# Editing a minibinder against a TusA family sulfurtransferase

The target is a sulfurtransferase TusA family protein from Pseudomonadota.

Target sequence: MEQHDPPGQVLDCSGSVCPEPVLQTRRAVAGMSPGDILEVWATDPLAELDLAVYCEHAGHELLLAETVDGTVHVRIRVSPGRQPGAG

Starting binder sequence: SNLSEAEQVRIDKAIAPIEAERGIRLADANPNLSDEDKELTKLVIRRRLEAVLELEGNKAVIELEAQLRMIANVLAQ

Co-folded model of the target and the binder:
């Protein structure tokens, strides 16, 4: 899937404190399909670290992370499911 | 003599593991977290602790230590 065409959703975690943004991110990802893009907004200045840790842990791809006017913007591409052949 | 920034960083780095351990115990005890949420929460706490211990800037260390305390307080609720 392409970053140029992001069919995902936006998760607004502004005002939330750790661990809430990263937990909400995992919950949102659980309802998404491989290749989908999730954009997360957070005002916790270390949310970028937390979300990078989550992506590394879960095997998702962190496409973009930047802070604009005190709001962290992170884009995550959801990776394939854990059981593609368990079926 | 006054407490230098370097001395404050040293104190905060000594406190950070204690607050991280408290947060980890509170995550395990929190009935509103699933097992997956508990594991992710503990992982985040550990990685923030690593960041505190590796940072050279005093303001970042102070903020990270304070946030480890805040995480534990949120998990206690």

All structures and binding outcomes here are computer predictions, not measurements.

## R47P

Once R47P is introduced, the binder is predicted to be neither tighter nor weaker. Binder Arg47, in helix 2, rests against target Val53 and forms a salt bridge with target Glu56. Proline keeps only the Val53 contact, so the bridge seems dispensable, though proline usually strains a helix. The starting design remains the parent, the design on which edits are made.

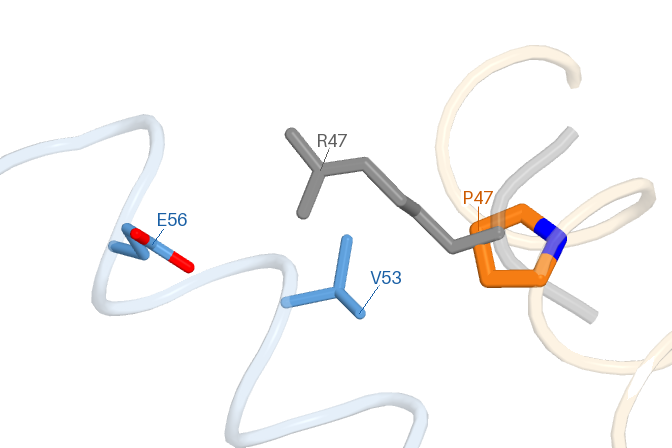
R47P beside target Val53 and Glu56, with the old side chain gray, the new one orange and target residues blue. Here and below, any dashes link polar atoms that lie close in one sampled model; the description keeps to bonds found in a majority of the models.

## L43Y and R48E

Introduce L43Y with R48E and what you get is a decline in predicted binding. Binder Tyr43 touches target Val53 and His57, as leucine does. Binder Arg48 lies against target Cys18 and Leu46 and pairs with target Asp44 and Asp50; glutamate gives this up and brings a negative charge near Asp50. Repulsion is a plausible cause, but the tyrosine may contribute. Neither edit is kept.

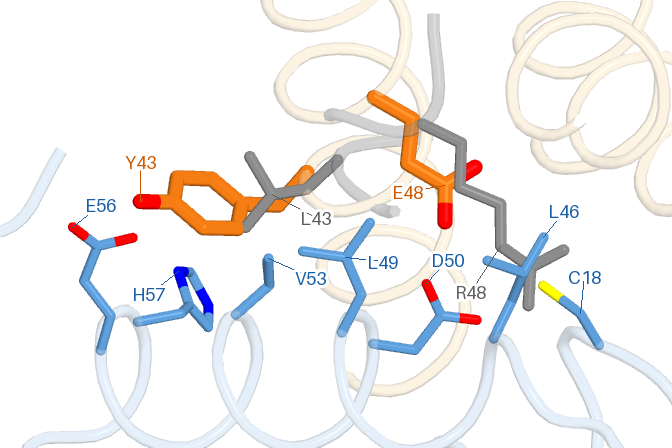
L43Y and R48E with target residues including Leu46, Asp50, Val53 and His57.

## V44N

Once V44N is made, the modelled interaction with the target is severely undermined. Binder Val44, in helix 2, meets target Val22 and Asp50, while asparagine keeps only Asp50. A polar amide probably suits this partly hydrophobic spot poorly, since burying it means giving up hydrogen bonds to water. The parent stands.

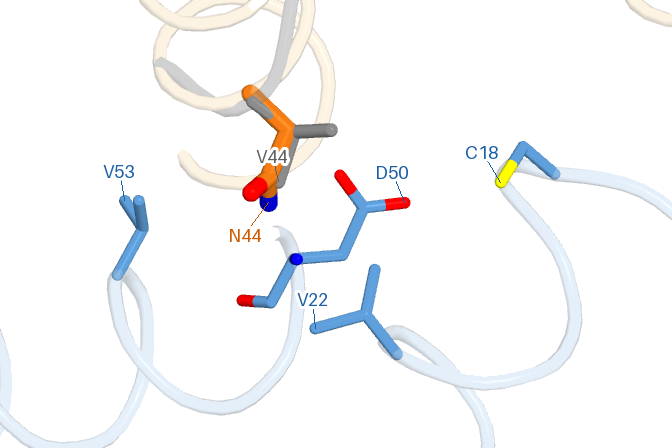
V44N among target Cys18, Val22, Asp50 and Val53.

## R47L and V74A

For R47L with V74A, the prediction is strongly unfavorable. Leucine cannot form binder Arg47's salt bridge to target Glu56, and alanine shortens binder Val74, which grazes target Val17, Cys18 and Pro19 from helix 3. The mutant cannot be placed reliably on the target, so there are no new contacts to explain the drop. Both edits are discarded.

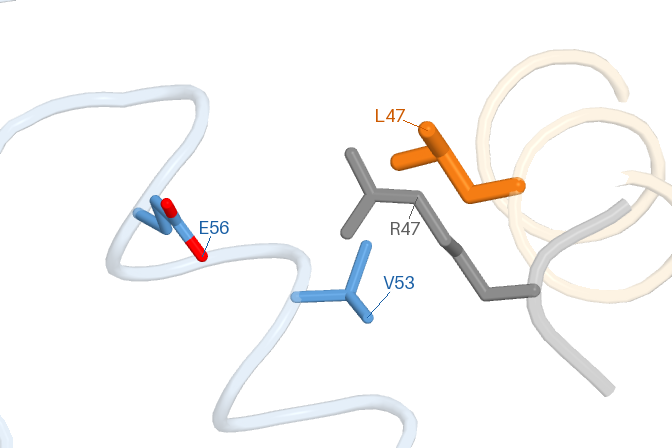
R47L near target Val53 and Glu56.

## V44L and L64A

When V44L and L64A are modelled, the complex is stabilized. Binder Leu44 keeps valine's contacts with target Val22 and Asp50 and also reaches target Cys18, Pro19 and Val53. In helix 3, binder Ala64 loses leucine's contact with target Leu46. Fuller hydrophobic packing at position 44 is a plausible source of the gain, although neither edit is tested alone. This mutant becomes the parent.

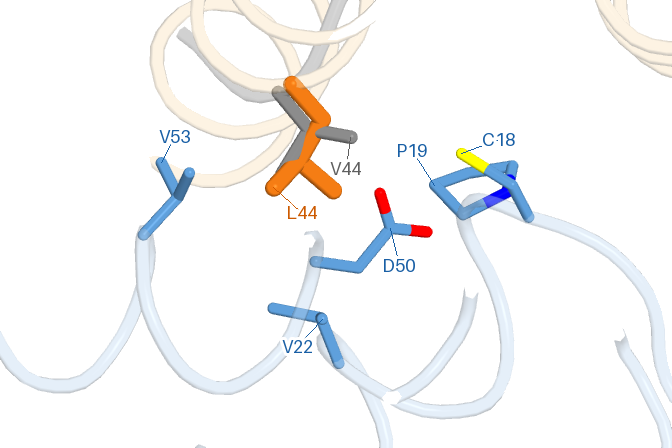
V44L among target Cys18, Pro19, Val22, Asp50 and Val53.

## L44Y and R47L

The L44Y and R47L mutant, modelled with the target, is seemingly a much weaker binder. No trustworthy bound arrangement emerges. Tyrosine may be too bulky or polar for binder Leu44's place among target Pro19, Val22 and Val53. However, R47L appears in both mutants that cannot be placed, so it is also suspect. The parent is unchanged.

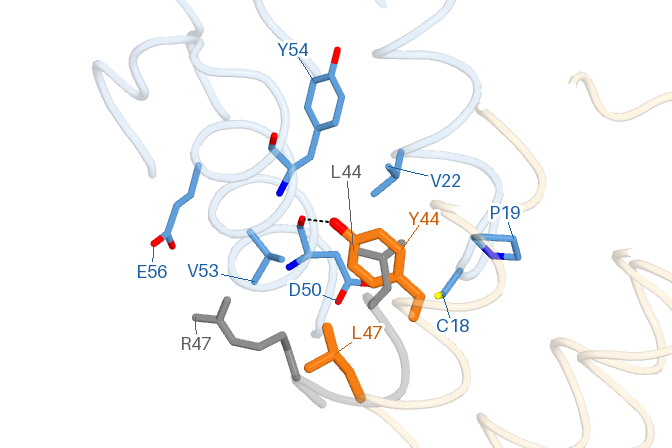
L44Y and R47L with target residues including Pro19, Val22, Val53 and Glu56.

## L40D

Once L40D is introduced, the design becomes a far weaker binder in the prediction. Binder Leu40, in helix 2, nestles against target Val22, Tyr54 and His57. Aspartate exchanges all of this for a salbridge-forming position beside target Arg26. The new charge pair apparently cannot repay the lost hydrophobic packing, and leucine stays.

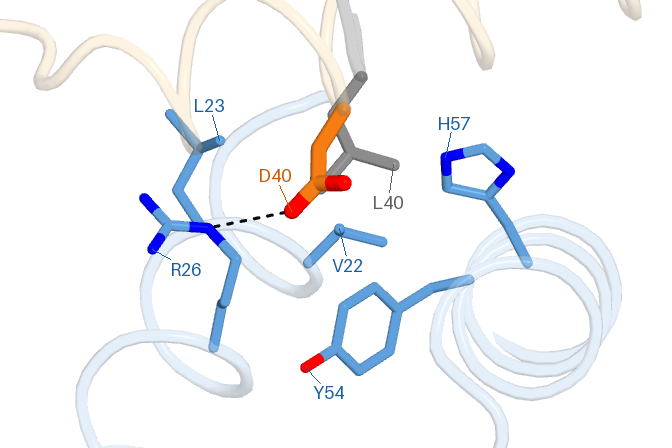
L40D beside target Val22, Leu23, Arg26, Tyr54 and His57.

## D12Y and L26H

Introduce D12Y with L26H and you get an improvement in computed binding. Both binder positions lie in helix 1, and neither has a lasting contact with the target before or after. The contacts do not explain this gain. Both edits pass into the new parent.

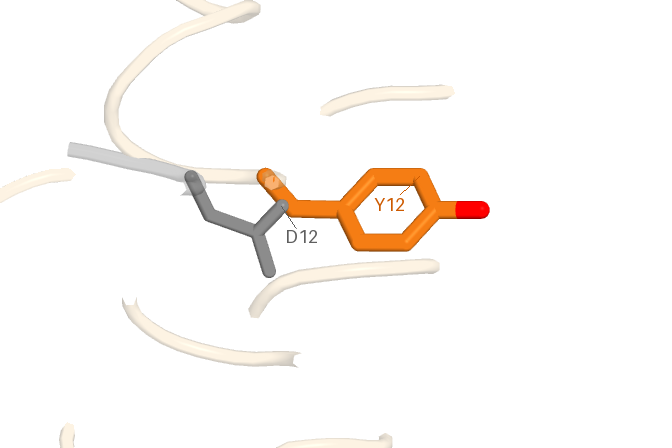
D12Y, with no target residue near enough to be drawn.

## Q67F and M70Q

Once Q67F and M70Q are made in helix 3, the predicted interaction is greatly weakened. Binder Gln67 brushes the target loop from Asp44 to Leu46, whereas phenylalanine finds no stable partner. Binder position 70 trades packing against target Val17 for a hydrogen bond to target Asp50. Binder Leu44 also loses target Cys18 and Pro19, suggesting a wider disturbance of the fit. The pair is dropped.

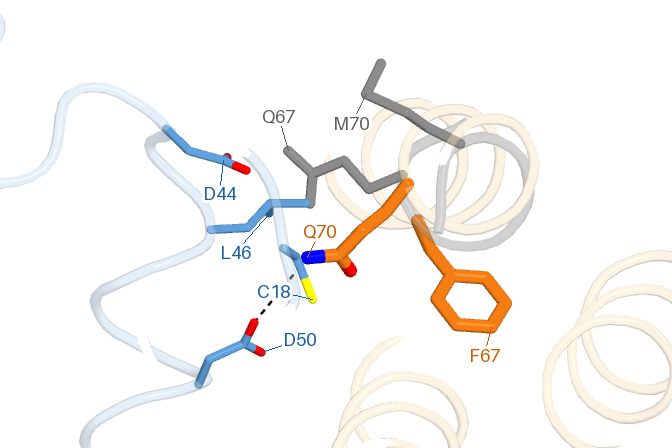
Q67F and M70Q near target Cys18, Asp44, Leu46 and Asp50, with the old binder overlaid on the new pose.

## E63V

The predicted effect of E63V on binding is favorable. Binder Glu63, in helix 3, only skims target Pro45, while valine settles against target Leu46. Binder Met70 also gains target Pro19. A nonpolar side chain probably suits Leu46 better, and removing a negative charge near the target's acidic Asp44 may help. Val63 joins the parent.

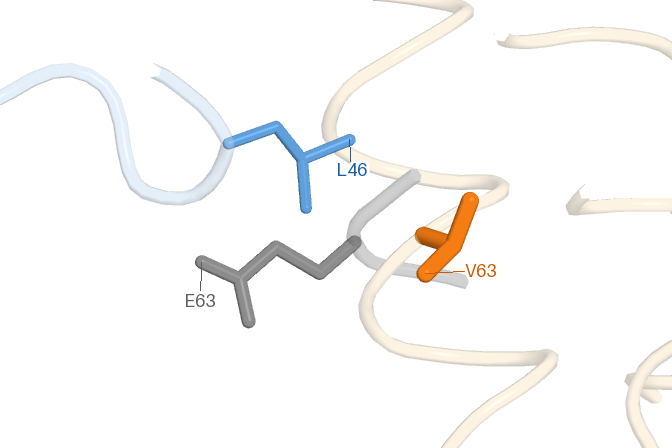
E63V beside target Leu46, with the old binder overlaid on the new pose.

## A27V and V63I

When A27V and V63I are modelled, the complex is destabilized. Binder position 27, in helix 1, has no consistent target contact either way, and binder Ile63 meets target Leu46 just as valine does. The contacts leave the decline unexplained, and neither edit is retained.

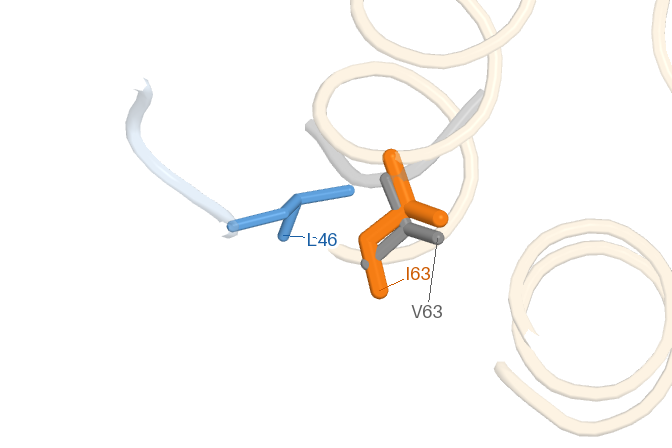
V63I beside target Leu46.

## R48Y and N73L

Modelled in complex with the target, the R48Y and N73L mutant appears to bind far more weakly. Binder Tyr48 still touches target Cys18 and Leu46, adds target Leu49 and hydrogen-bonds to target Asp50, but arginine's salt bridges are gone. In helix 3, binder Leu73 keeps target Val17 but loses asparagine's hydrogen bond to the backbone of target Cys18. Either polar loss could matter. The parent stands.

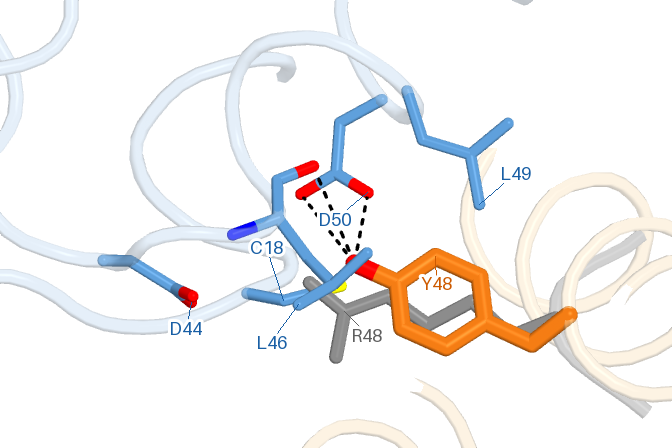
R48Y among target Cys18, Asp44, Leu46, Leu49 and Asp50.

## E36K and R48E

Once E36K and R48E are introduced, the binder is expected to hold about as tightly as the parent. Binder position 36, in helix 2, leans on target Arg26 with either charge. Binder Glu48 again loses the salt bridges and sits near target Asp50, though here it packs against that residue and target Leu46.

New contacts, including binder Ala66 with target Pro45 and binder Met70 with target Leu46, may compensate. Reversing the charge at position 48 is therefore not always costly overall. The edits are not carried forward.

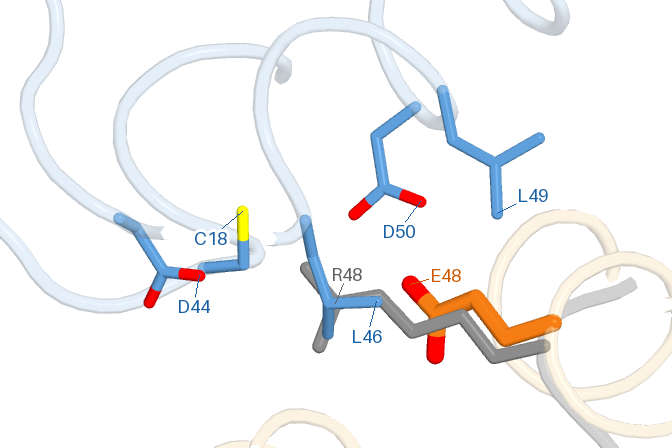
R48E among target Cys18, Asp44, Leu46, Leu49 and Asp50.

## L40W and M70L

Introduce L40W with M70L and the result is a steep decline in predicted binding. Binder Trp40 keeps target Arg26, Tyr54 and His57 but exchanges target Leu23 for Ala58. Binder Leu70 retains target Cys18 and loses methionine's contact with target Pro19. The large ring may fit awkwardly, or the branched leucine may lack reach. Both are set aside.

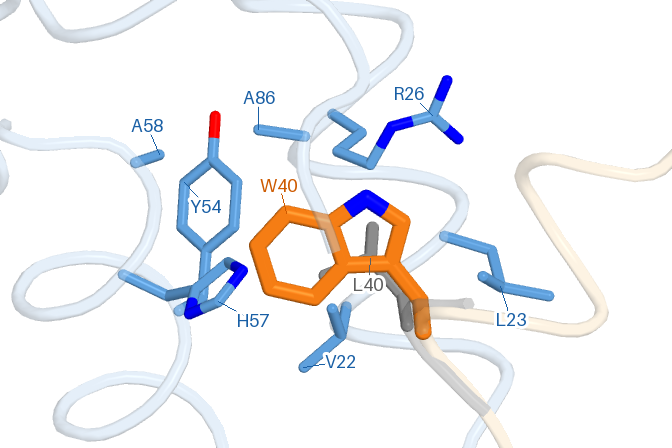
L40W with target residues including Leu23, Arg26, Tyr54, His57 and Ala58.

## D37S and R69V

Once D37S and R69V are made, the computed interaction is preserved at about the parent's level. Binder Ser37, in helix 2, keeps target Leu23 but lacks aspartate's salt bridges to target Arg26 and Arg27. Binder position 69, in helix 3, only grazes the target either way. These bridges seem to add little, perhaps because water competes for the charges. The parent is retained.

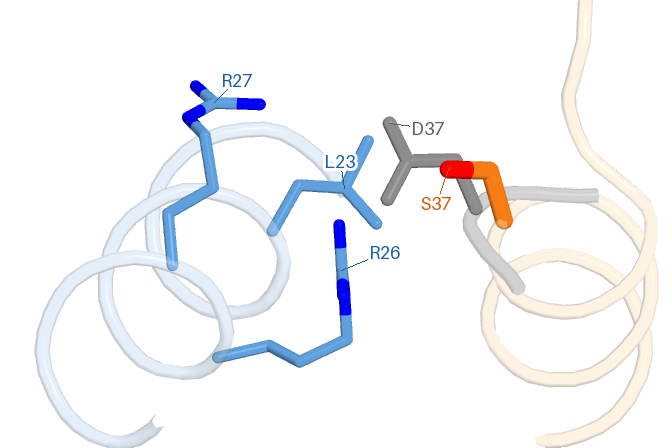
D37S beside target Leu23, Arg26 and Arg27.

## L43F and R47K

For L43F with R47K, the modelled effect is highly unfavorable. Binder Phe43 keeps target Val53 and His57, while binder Lys47 loses the bridge to target Glu56 and scarcely reaches Val53. Binder Leu40 also loses target His57, and binder Leu44 loses target Cys18 and Val53. Since R47P sheds the same bridge harmlessly, disturbed packing is the likelier explanation. Neither edit is kept.

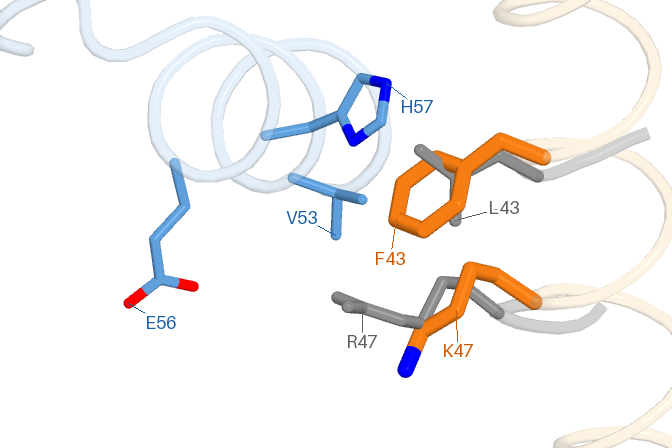
L43F and R47K beside target Val53, Glu56 and His57.

## What this target wants from a binder

The best design carries D12Y, L26H, V44L, E63V and L64A, and is predicted to bind far better than the starting design.

Final sequence: SNLSEAEQVRIYKAIAPIEAERGIRHADANPNLSDEDKELTKLLIRRRLEAVLELEGNKAVIVAEAQLRMIANVLAQ

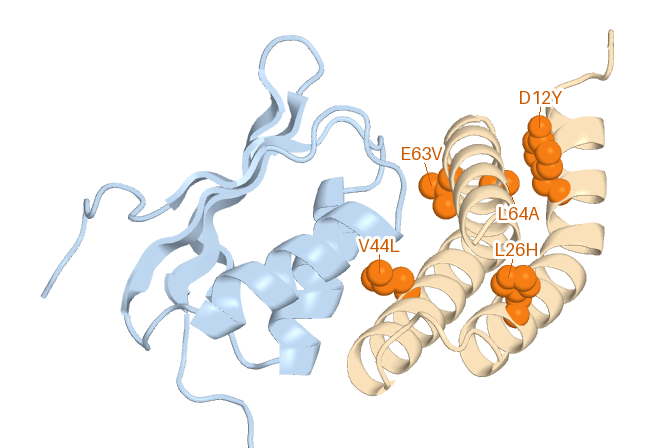
The final complex, with the target pale blue, the binder pale orange and side chains that differ from the start as orange spheres.

The predictions favor medium-sized hydrophobic side chains along binder helix 2: Leu40 against target Leu23, Tyr54 and His57, Leu43 against target Val53 and His57, and Leu44 among target Cys18, Pro19, Val22 and Val53. On helix 3, they favor Val63 against target Leu46. Support for binder Met70 over target Cys18 and Pro19, and for binder Asn73's backbone hydrogen bond, comes only from paired edits.

Salt bridges appear more negotiable. Binder Arg48 complements target Asp44 and Asp50 and is a sensible default, but the bridges from binder positions 37, 47 and 48 each disappear in some mutant without a net predicted cost.

The clearest thing to avoid is a small polar or charged residue at binder position 40 or 44. Aromatic rings at binder positions 40, 43, 44, 48 and 67 also accompany weaker predicted binding, though always alongside a second edit.